# Shaping a nanobody against an acyl carrier protein

The surface this nanobody covers on the acyl carrier protein of Phytoplasma mali is mostly helical, with a strip of hydrophobic side chains bordered by polar and acidic ones.

Target sequence: MIFQKIQEFIAEQLSIDKNNIKLESDLKEDLGIDSIDAVGLIIKIEEFFKLEVSDETLQKFKNVKDILEYIQQHVDNYDYLEKK

Starting nanobody: EVQLVESGGGLVQPGGSLRLSCAASGFTSLRYSIIHWVRRAPGKGEELVARFLVVLGETYYADSVKGRFTISADISKNTAYLQMNSLRVEDTAVYYCARIDPLLAARGGSEFEDHWGQGTLVTVSS

Here is the predicted structure of the unmutated complex.
């Protein structure tokens, strides 16, 4: 599942409980993601989903839902529901 | 292993310009690097001059150089740059580039810069 993977990556980066990460969570205001955290998170996302996200697009992400919707639109051959 | 090699230093008159280069090797892409330019001037400790979070396109500049210096990178050449304009005598220093691994530095990590170049001397004198 794409959302569950995003939750896992954020939780790993911030050392927080993934169950507190909601679609509506604001990346800065609710989760406290700073710029260094953002770089670490983007590494995880781009390597796992095989994406390259432009800096202009990255600047537009406000909440977790923005990340999810972007990945859903740009993953052609990925089974985000996990076959296993 | 990561290697960083600075170049472009030299002697320049006040008001002049120099471009420093930091050629990187030993990792797959500069895209995920956080690059610092740090300088050490006579009578002063180390000063963070510029910082570039390459994937985010985000830059930071010390107040002493803001508006005069520009950090950039060419990912295809694995090279970062520091364009220094309107140079002043107080900009005289050895300039170092450094890399921070964002996965090691995140959230209370103790590692700051994990790789350093040997430095390049910039002398601003009339």
């Amino acid at each position: 599942m794409i959302f569950q993977k995003i939750q896992e990556f954020i939780a790993e980066q911030l050392s927080i409980d993934k169950n507190n990460i909601k679609l509506e969570s604001d990346l800065k205001e609710d989760l406290g993601i700073d710029s260094i955290d953002a770089v670490g998170l983007i590494i995880k996302i781009e390597e796992f989903f095989k994406l390259e996200v432009s800096d202009e697009t990255l600047q537009k992400f406000k909440n977790v839902k923005d990340i999810l919707e972007y990945i859903q639109q740009h993953v052609d051959n990925y089974d985000y529901l996990e076959k296993k | 292993e990561v290697q960083l090699v600075e170049s472009g230093g030299g002697l320049v008159q006040p008001g002049g310009s120099l471009r420093l280069s930091c050629a990187a090797s030993g990792f797959t892409s500069l895209r995920y690097s956080i690059i610092h330019w740090v300088r050490r001037a006579p009578g002063k400790g180390e000063e963070l001059v510029a910082r570039f979070l390459v994937v985010l396109g985000e830059t930071y500049y010390a107040d002493s150089v803001k508006g005069r210096f520009t950090i950039s990178a060419d990912i295809s050449k694995n090279t970062a740059y520091l364009q220094m304009n309107s140079l002043r005598v107080e900009d005289t220093a050895v300039y170092y580039c450094a890399r921070i691994d964002p996965l090691l530095a995140a959230r209370g990590g103790s590692e700051f810069e994990d790789h350093w170049g040997q430095g390049t001397l910039v002398t601003v004198s009339s």

Numbering runs sequentially along each chain, and all substitutions are in the binder. At the start, its CDR1 loop meets target I43, E46 and V53, CDR2 covers target S35, A38 and V39, and CDR3 rests on target V39, G40 and I43.

Each design is compared with the reference, the best design so far. All structures and binding effects are computed predictions and may be mistaken.

## Design 1: P102L + A106F + D114Y

In CDR3, P102 rests on target V39, A106 grazes target Q13 and D37, and D114 has no lasting contact. Is this variant predicted to bind more strongly?

Prediction: Yes, it appears to, and it becomes the reference.

L102 still meets target V39, while F106 covers target I36 and G40. Binder R107 gains a salt bridge to target E47 and binder F112 reaches target I36, although binder I34, L56 and L103 lose some packing. The larger side chains plausibly bury more hydrophobic surface, but their individual contributions are unknown.

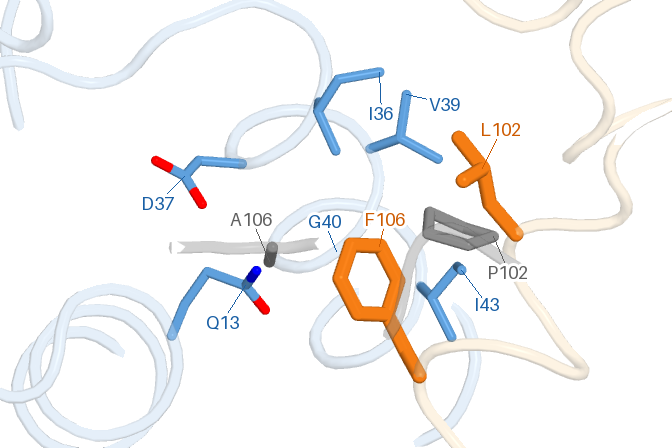
P102L and A106F near target I36, V39 and G40, with old side chains gray, new ones orange and target residues blue. Only one of the repeated predictions is pictured each time, with dashes for its possible hydrogen bonds; the description keeps to bonds found in a majority of the models.

## Design 2: L30I + G57R

L30 in CDR1 has no steady partner, and G57 in CDR2 only brushes target D55. Is this pair likely to harm binding?

Prediction: Yes, it is likely harmful, so the reference stands.

R57 forms a salt bridge with target D55, and binder R31 gains another with target E52. These seemingly favorable contacts do not explain the decline.

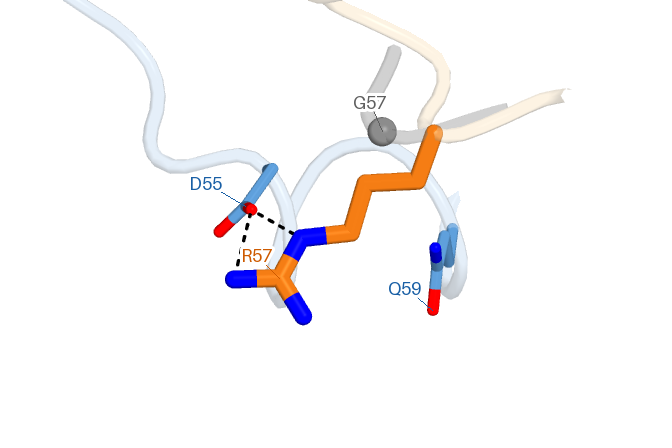
G57R beside target D55 and Q59.

## Design 3: L56H + G57H

In CDR2, L56 lies against target S35, V39, I42 and L58, with a backbone hydrogen bond to target Q59. G57 skims target D55. Is the change beneficial, detrimental or neutral?

Prediction: Strongly detrimental.

The histidines hydrogen-bond to target D55 and the backbone of target S35, and binder R31 pairs with target D55. However, position 56 loses its other partners, and binder L53 and V55 leave target V39. Polar bonds seem a poor exchange for this hydrophobic packing.

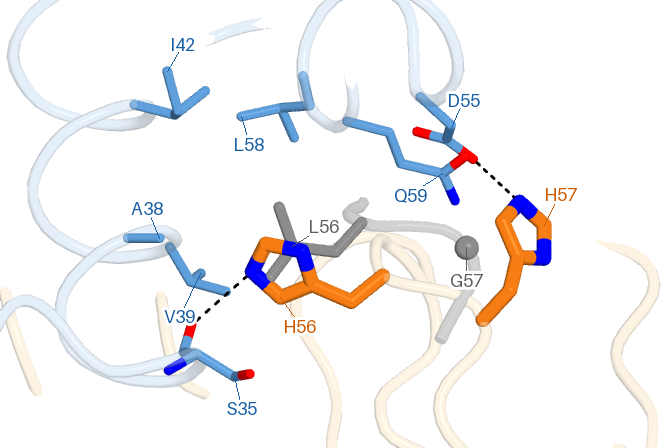
L56H and G57H among target S35, V39, I42 and D55.

## Design 4: L53V + I100L

Binder L53 in CDR2 sits on target S35 and V39, while I100 in CDR3 makes no steady contact. For binding, is this an upgrade or a downgrade?

Prediction: An upgrade, and both substitutions carry forward.

The shorter valine hardly reaches target V39, but binder L56 gains target A38 and binder F106 gains target Q13. The loops may settle more comfortably, through either substitution or both.

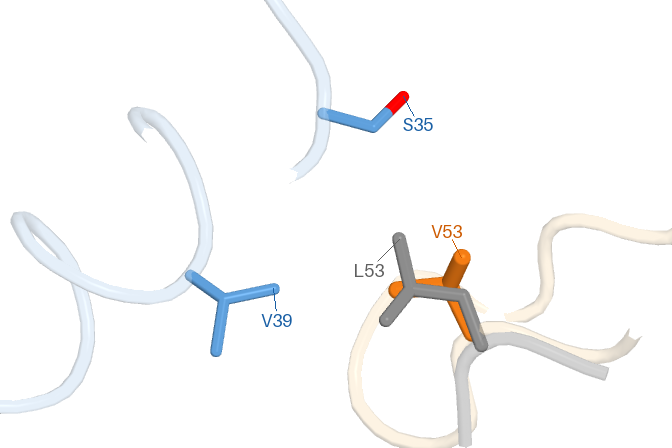
L53V next to target S35 and V39.

## Design 5: V55T + E58L + L102V

In CDR2, V55 contacts target V39 and I42, and E58 hydrogen-bonds to target S35. Binder L102 covers target I36 and V39. Would these substitutions leave binding unaffected?

Prediction: No, binding would drop sharply.

No reliable bound arrangement emerges, so new contacts are unknown. Possible costs are a hydroxyl on a hydrophobic patch, a missing hydrogen bond and shorter reach at position 102.

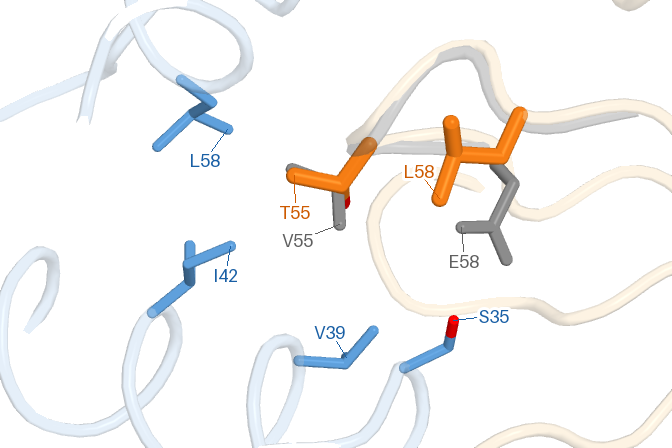
V55T and E58L overlaid on the reference pose, near target S35, V39 and I42.

## Design 6: R31Y + E58L + R107Y

R31 in CDR1 forms a salt bridge with target E46, leans on target E52 and hydrogen-bonds to the backbone of target V53. Binder E58 bonds to target S35, and binder R107 to target E47. Is stronger binding expected?

Prediction: No, it appears far weaker.

The nanobody cannot be placed with confidence. Removing two positive charges that face acidic residues is a likely cause.

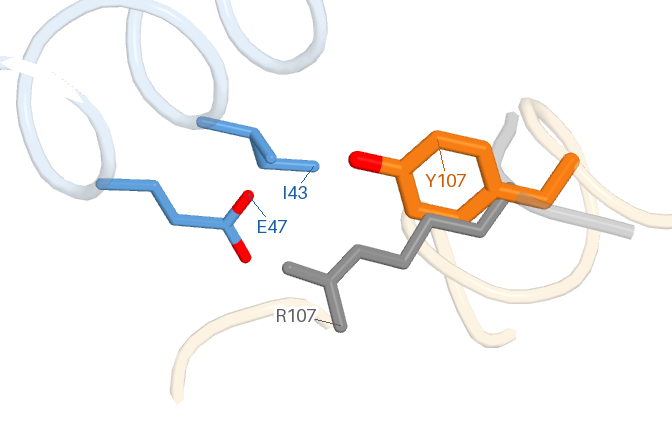
R107Y overlaid on the reference pose, near target I43 and E47.

## Design 7: L56R + L102A + F112V

Binder L56 nestles against target S35, A38, V39 and I42. In CDR3, L102 covers target I36 and V39, and F112 grazes target I36. Is harm to binding likely?

Prediction: Yes, severe harm.

The binding position becomes uncertain. Arginine probably fits the largely nonpolar site poorly, while alanine and valine offer less surface to bury.

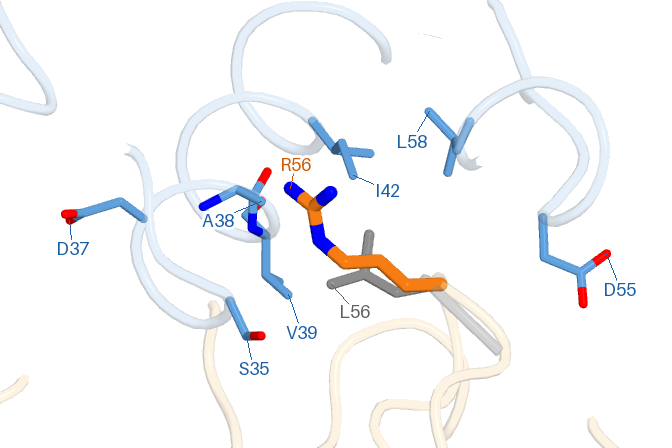
L56R overlaid on the reference pose, near target A38, V39 and I42.

## Design 8: G57E + L103N + F106L

Binder G57 brushes target D55 and Q59. In CDR3, L103 rests on target I43, and F106 spans target Q13, I36 and G40. Which label fits: beneficial, detrimental or neutral?

Prediction: Detrimental, by a wide margin.

E57 puts a negative charge against target D55. N103 still touches target I43, but L106 only skims target G40 and I43, and binder L56 loses target I42 and Q59. Repulsion and thinner packing may both contribute.

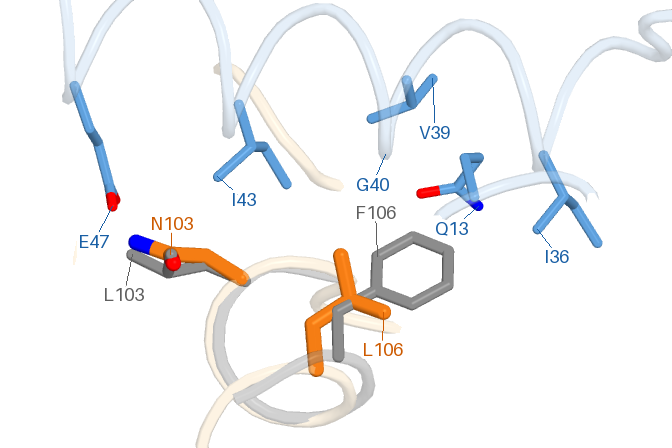
F106L and L103N near target I36, G40 and I43.

## Design 9: G57R + F106V

Binder G57 lies just within reach of target D55 and Q59, and binder F106 covers target Q13, I36 and G40. Would binding stay the same?

Prediction: No, it would drop.

The salt bridges of design 2 return, but V106 shifts to target I43 and K44, and binder L56 loses target A38, I42 and Q59. The added charge pairs apparently cannot offset the lost packing.

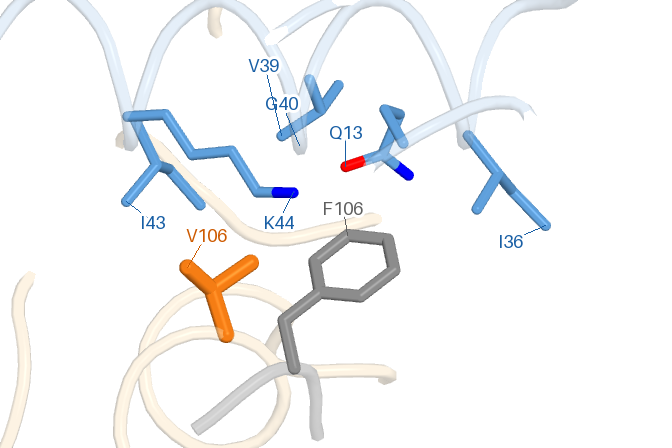
F106V among target I36, G40, I43 and K44.

## Design 10: R31K + F106Y + R107K

Binder R31 and R107 pair with target E46 and E47 respectively, and the F106 ring lies over target Q13, I36 and G40. Are these conservative substitutions an upgrade or a downgrade?

Prediction: A large downgrade.

Both lysines keep the salt bridges, and K31 adds one with target E52 but lacks the bond to the target V53 backbone. Y106 hydrogen-bonds to target Q13 and the target I36 backbone. Arginine's broader hydrogen-bonding group may matter, though the contacts hardly account for so large a fall.

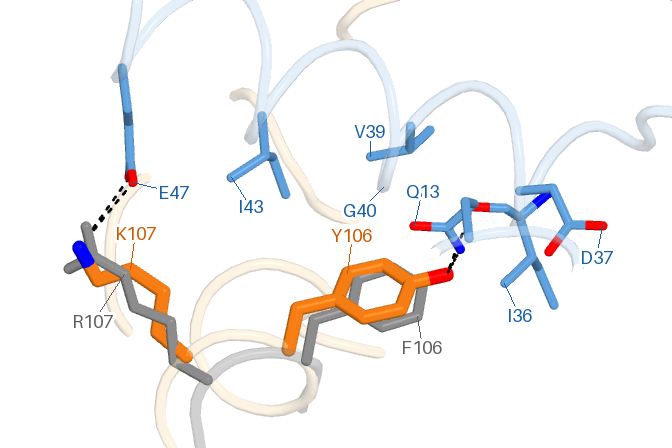
F106Y and R107K near target Q13, I36, G40 and E47.

## Design 11: F52I + G57Y + S110G

F52 in CDR2 and S110 in CDR3 have no steady target partners, and G57 grazes target D55 and Q59. Is this variant predicted to bind more strongly?

Prediction: Yes, it appears stronger and becomes the reference.

Y57 lies against target D55, while I52 and G110 still make no lasting contact. Binder L56 trades target A38 and V39 for target L58. An uncharged ring may suit this edge, although the other substitutions could help by reshaping the loops.

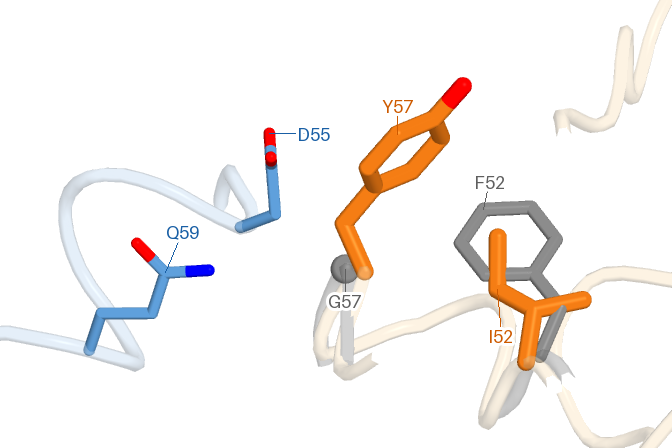
G57Y and F52I with target D55 and Q59.

## Design 12: F106Y + F112S

Both CDR3 phenylalanines touch target I36, and F106 also meets target Q13 and G40. Is replacing them likely to harm binding?

Prediction: Yes, it is likely very harmful.

Y106 moves to target I43 and K44, and S112 finds no partner. Binder Y32 loses target V39, and binder L56 loses target I42. Taking both rings off target I36 is a plausible cause.

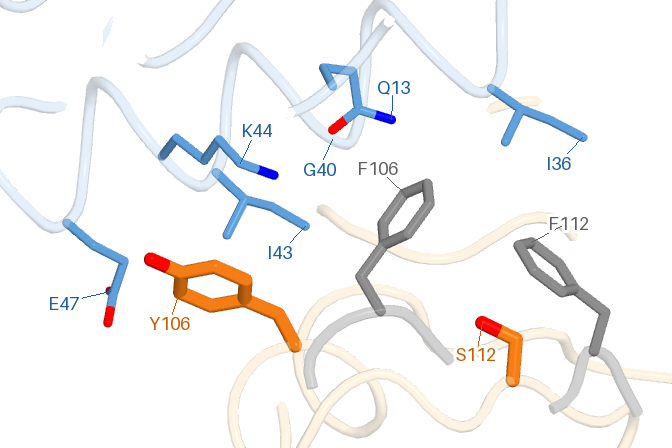
F106Y and F112S with target I36, I43 and K44.

## Design 13: Y32V + L102M + R107K

Y32 in CDR1 covers target V39 and I43 and hydrogen-bonds to target E46. Binder L102 meets target I36 and V39, and binder R107 pairs with target E47. Is this set beneficial, detrimental or neutral?

Prediction: Highly detrimental.

No dependable complex results. Valine has neither tyrosine's reach nor its hydroxyl, which may explain part of the loss.

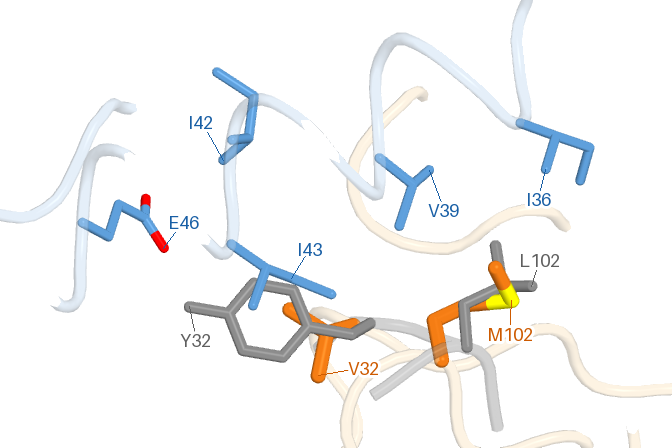
L102M and Y32V with target I36, V39, I43 and E46.

## Design 14: R31K + R107Y + F112P

Binder R31 engages target E46, E52 and V53. In CDR3, R107 pairs with target E47 and F112 touches target I36. Would binding be unaffected?

Prediction: No, it would fall steeply.

K31 keeps the salt bridge and backbone bond, while Y107 meets target E47 with a hydrogen bond in place of a charge pair. Neither P112 nor binder F106 holds target I36. The lost charge and displaced CDR3 packing are likely contributors.

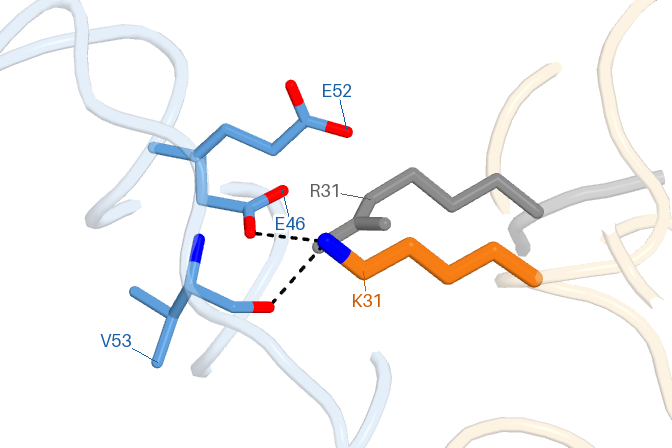
R31K beside target E46, E52 and V53.

## Design 15: R31W + L102I + L103I

Binder R31 pairs with target E46, while binder L102 and L103 together cover target I36, V39 and I43. Is this variant an upgrade or a downgrade?

Prediction: A major downgrade.

Its placement on the target is unresolved. Tryptophan cannot form the salt bridge, and isoleucine, which branches closer to the backbone than leucine, may fit the helix less well.

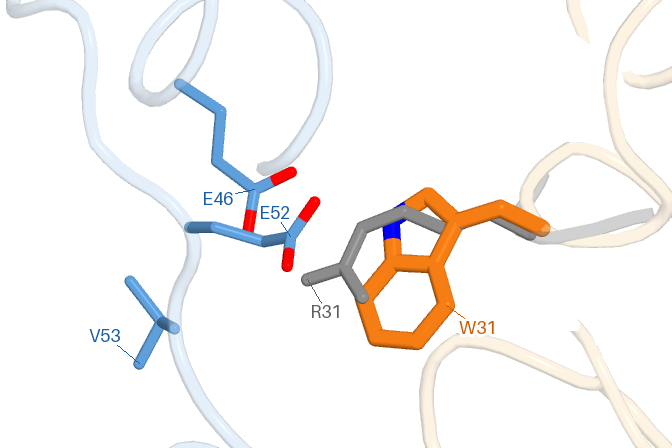
R31W overlaid on the reference pose, near target E46, E52 and V53.

## Design 16: V55M + Y57A

In CDR2, V55 sits on target V39 and I42, and Y57 on target D55. Is tighter binding expected?

Prediction: No, it appears much weaker.

M55 keeps both partners and adds target L58, but A57 loses contact. Binder R31, Y32 and L56 lose target E52, V39 and I42 respectively, though L56 regains target V39. Methionine may crowd its neighbors, the missing ring may matter, or both.

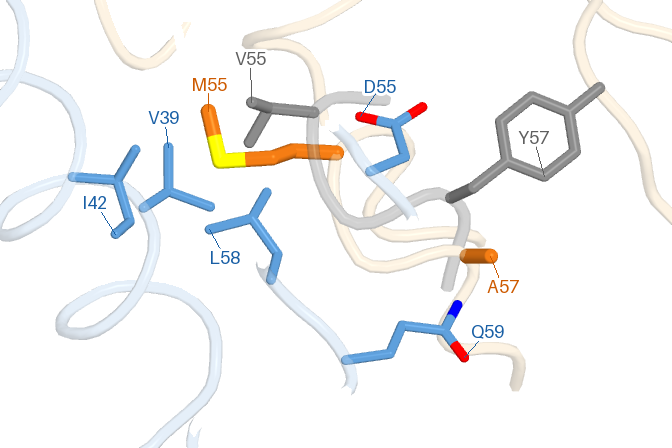
V55M and Y57A near target V39, I42, D55 and L58.

## Design 17: Y32N + R107S

Binder Y32 contacts target V39, I43 and E46, and binder R107 pairs with target E47. Are these substitutions likely to hurt binding?

Prediction: Yes, badly.

No trustworthy bound structure is found. These short polar side chains probably cannot replace the ring's packing or the arginine's charge.

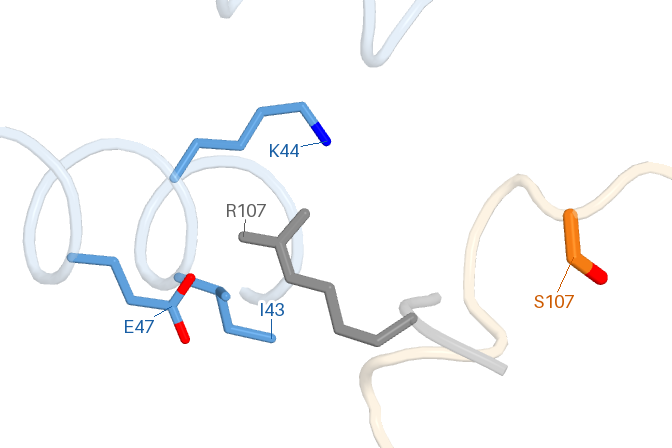
R107S overlaid on the reference pose, near target I43, K44 and E47.

## Design 18: Y57G + F106V + R107L

Binder Y57 rests on target D55. In CDR3, F106 covers target Q13, I36 and G40, and R107 pairs with target E47. Is the effect beneficial, detrimental or neutral?

Prediction: Severely detrimental.

G57 has no steady contact, and V106 slides to target G40, I43 and K44. L107 touches target I43 and E47 without a salt bridge, and binder L103 leaves target I43. Nonpolar contact seems an inadequate replacement for the rings and charge.

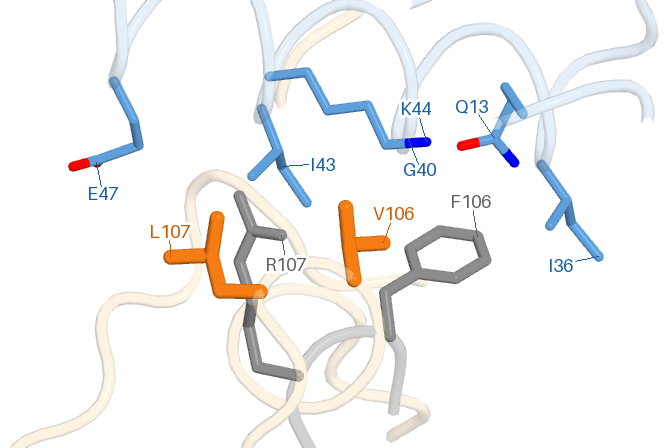
F106V and R107L near target G40, I43, K44 and E47.

## What this target wants from a binder

Design 11 is the overall best and is predicted to bind far better than the start. It carries P102L + A106F + D114Y, L53V + I100L and F52I + G57Y + S110G.

Final nanobody: EVQLVESGGGLVQPGGSLRLSCAASGFTSLRYSIIHWVRRAPGKGEELVARIVVVLYETYYADSVKGRFTISADISKNTAYLQMNSLRVEDTAVYYCARLDLLLAFRGGGEFEYHWGQGTLVTVSS

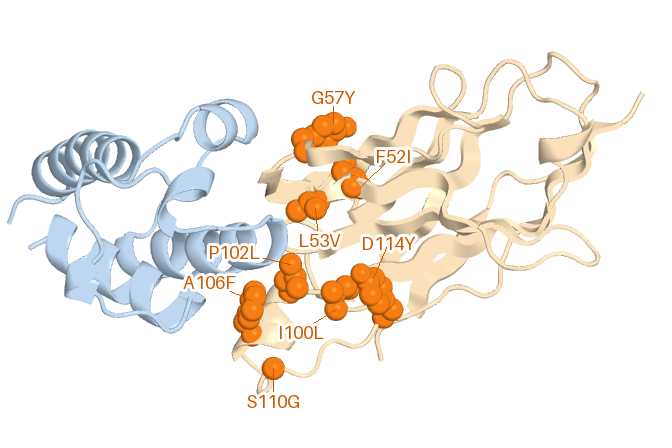
The final complex, with the target pale blue, the binder pale orange and side chains that differ from the start as orange spheres.

The predictions favor hydrophobic cover over target I36, V39, G40, I42 and I43, supplied by binder V55, L56, L102 and L103 and the rings of F106 and F112. At the acidic border they favor binder R31 and R107 facing target E46 and E47, with binder Y32 providing both packing and a hydrogen bond. In CDR2, they favor Y57 against target D55 and E58 bonded to target S35.

They disfavor polar or charged residues on the hydrophobic strip, smaller replacements for the contacting rings, and loss of either arginine. Even designs with lysine for those arginines, or tyrosine at binder position 106, fare poorly, and extra salt bridges to target E52 or D55 appear only in designs predicted to be weaker. Because every design changes several residues together, each preference at a single position remains an inference.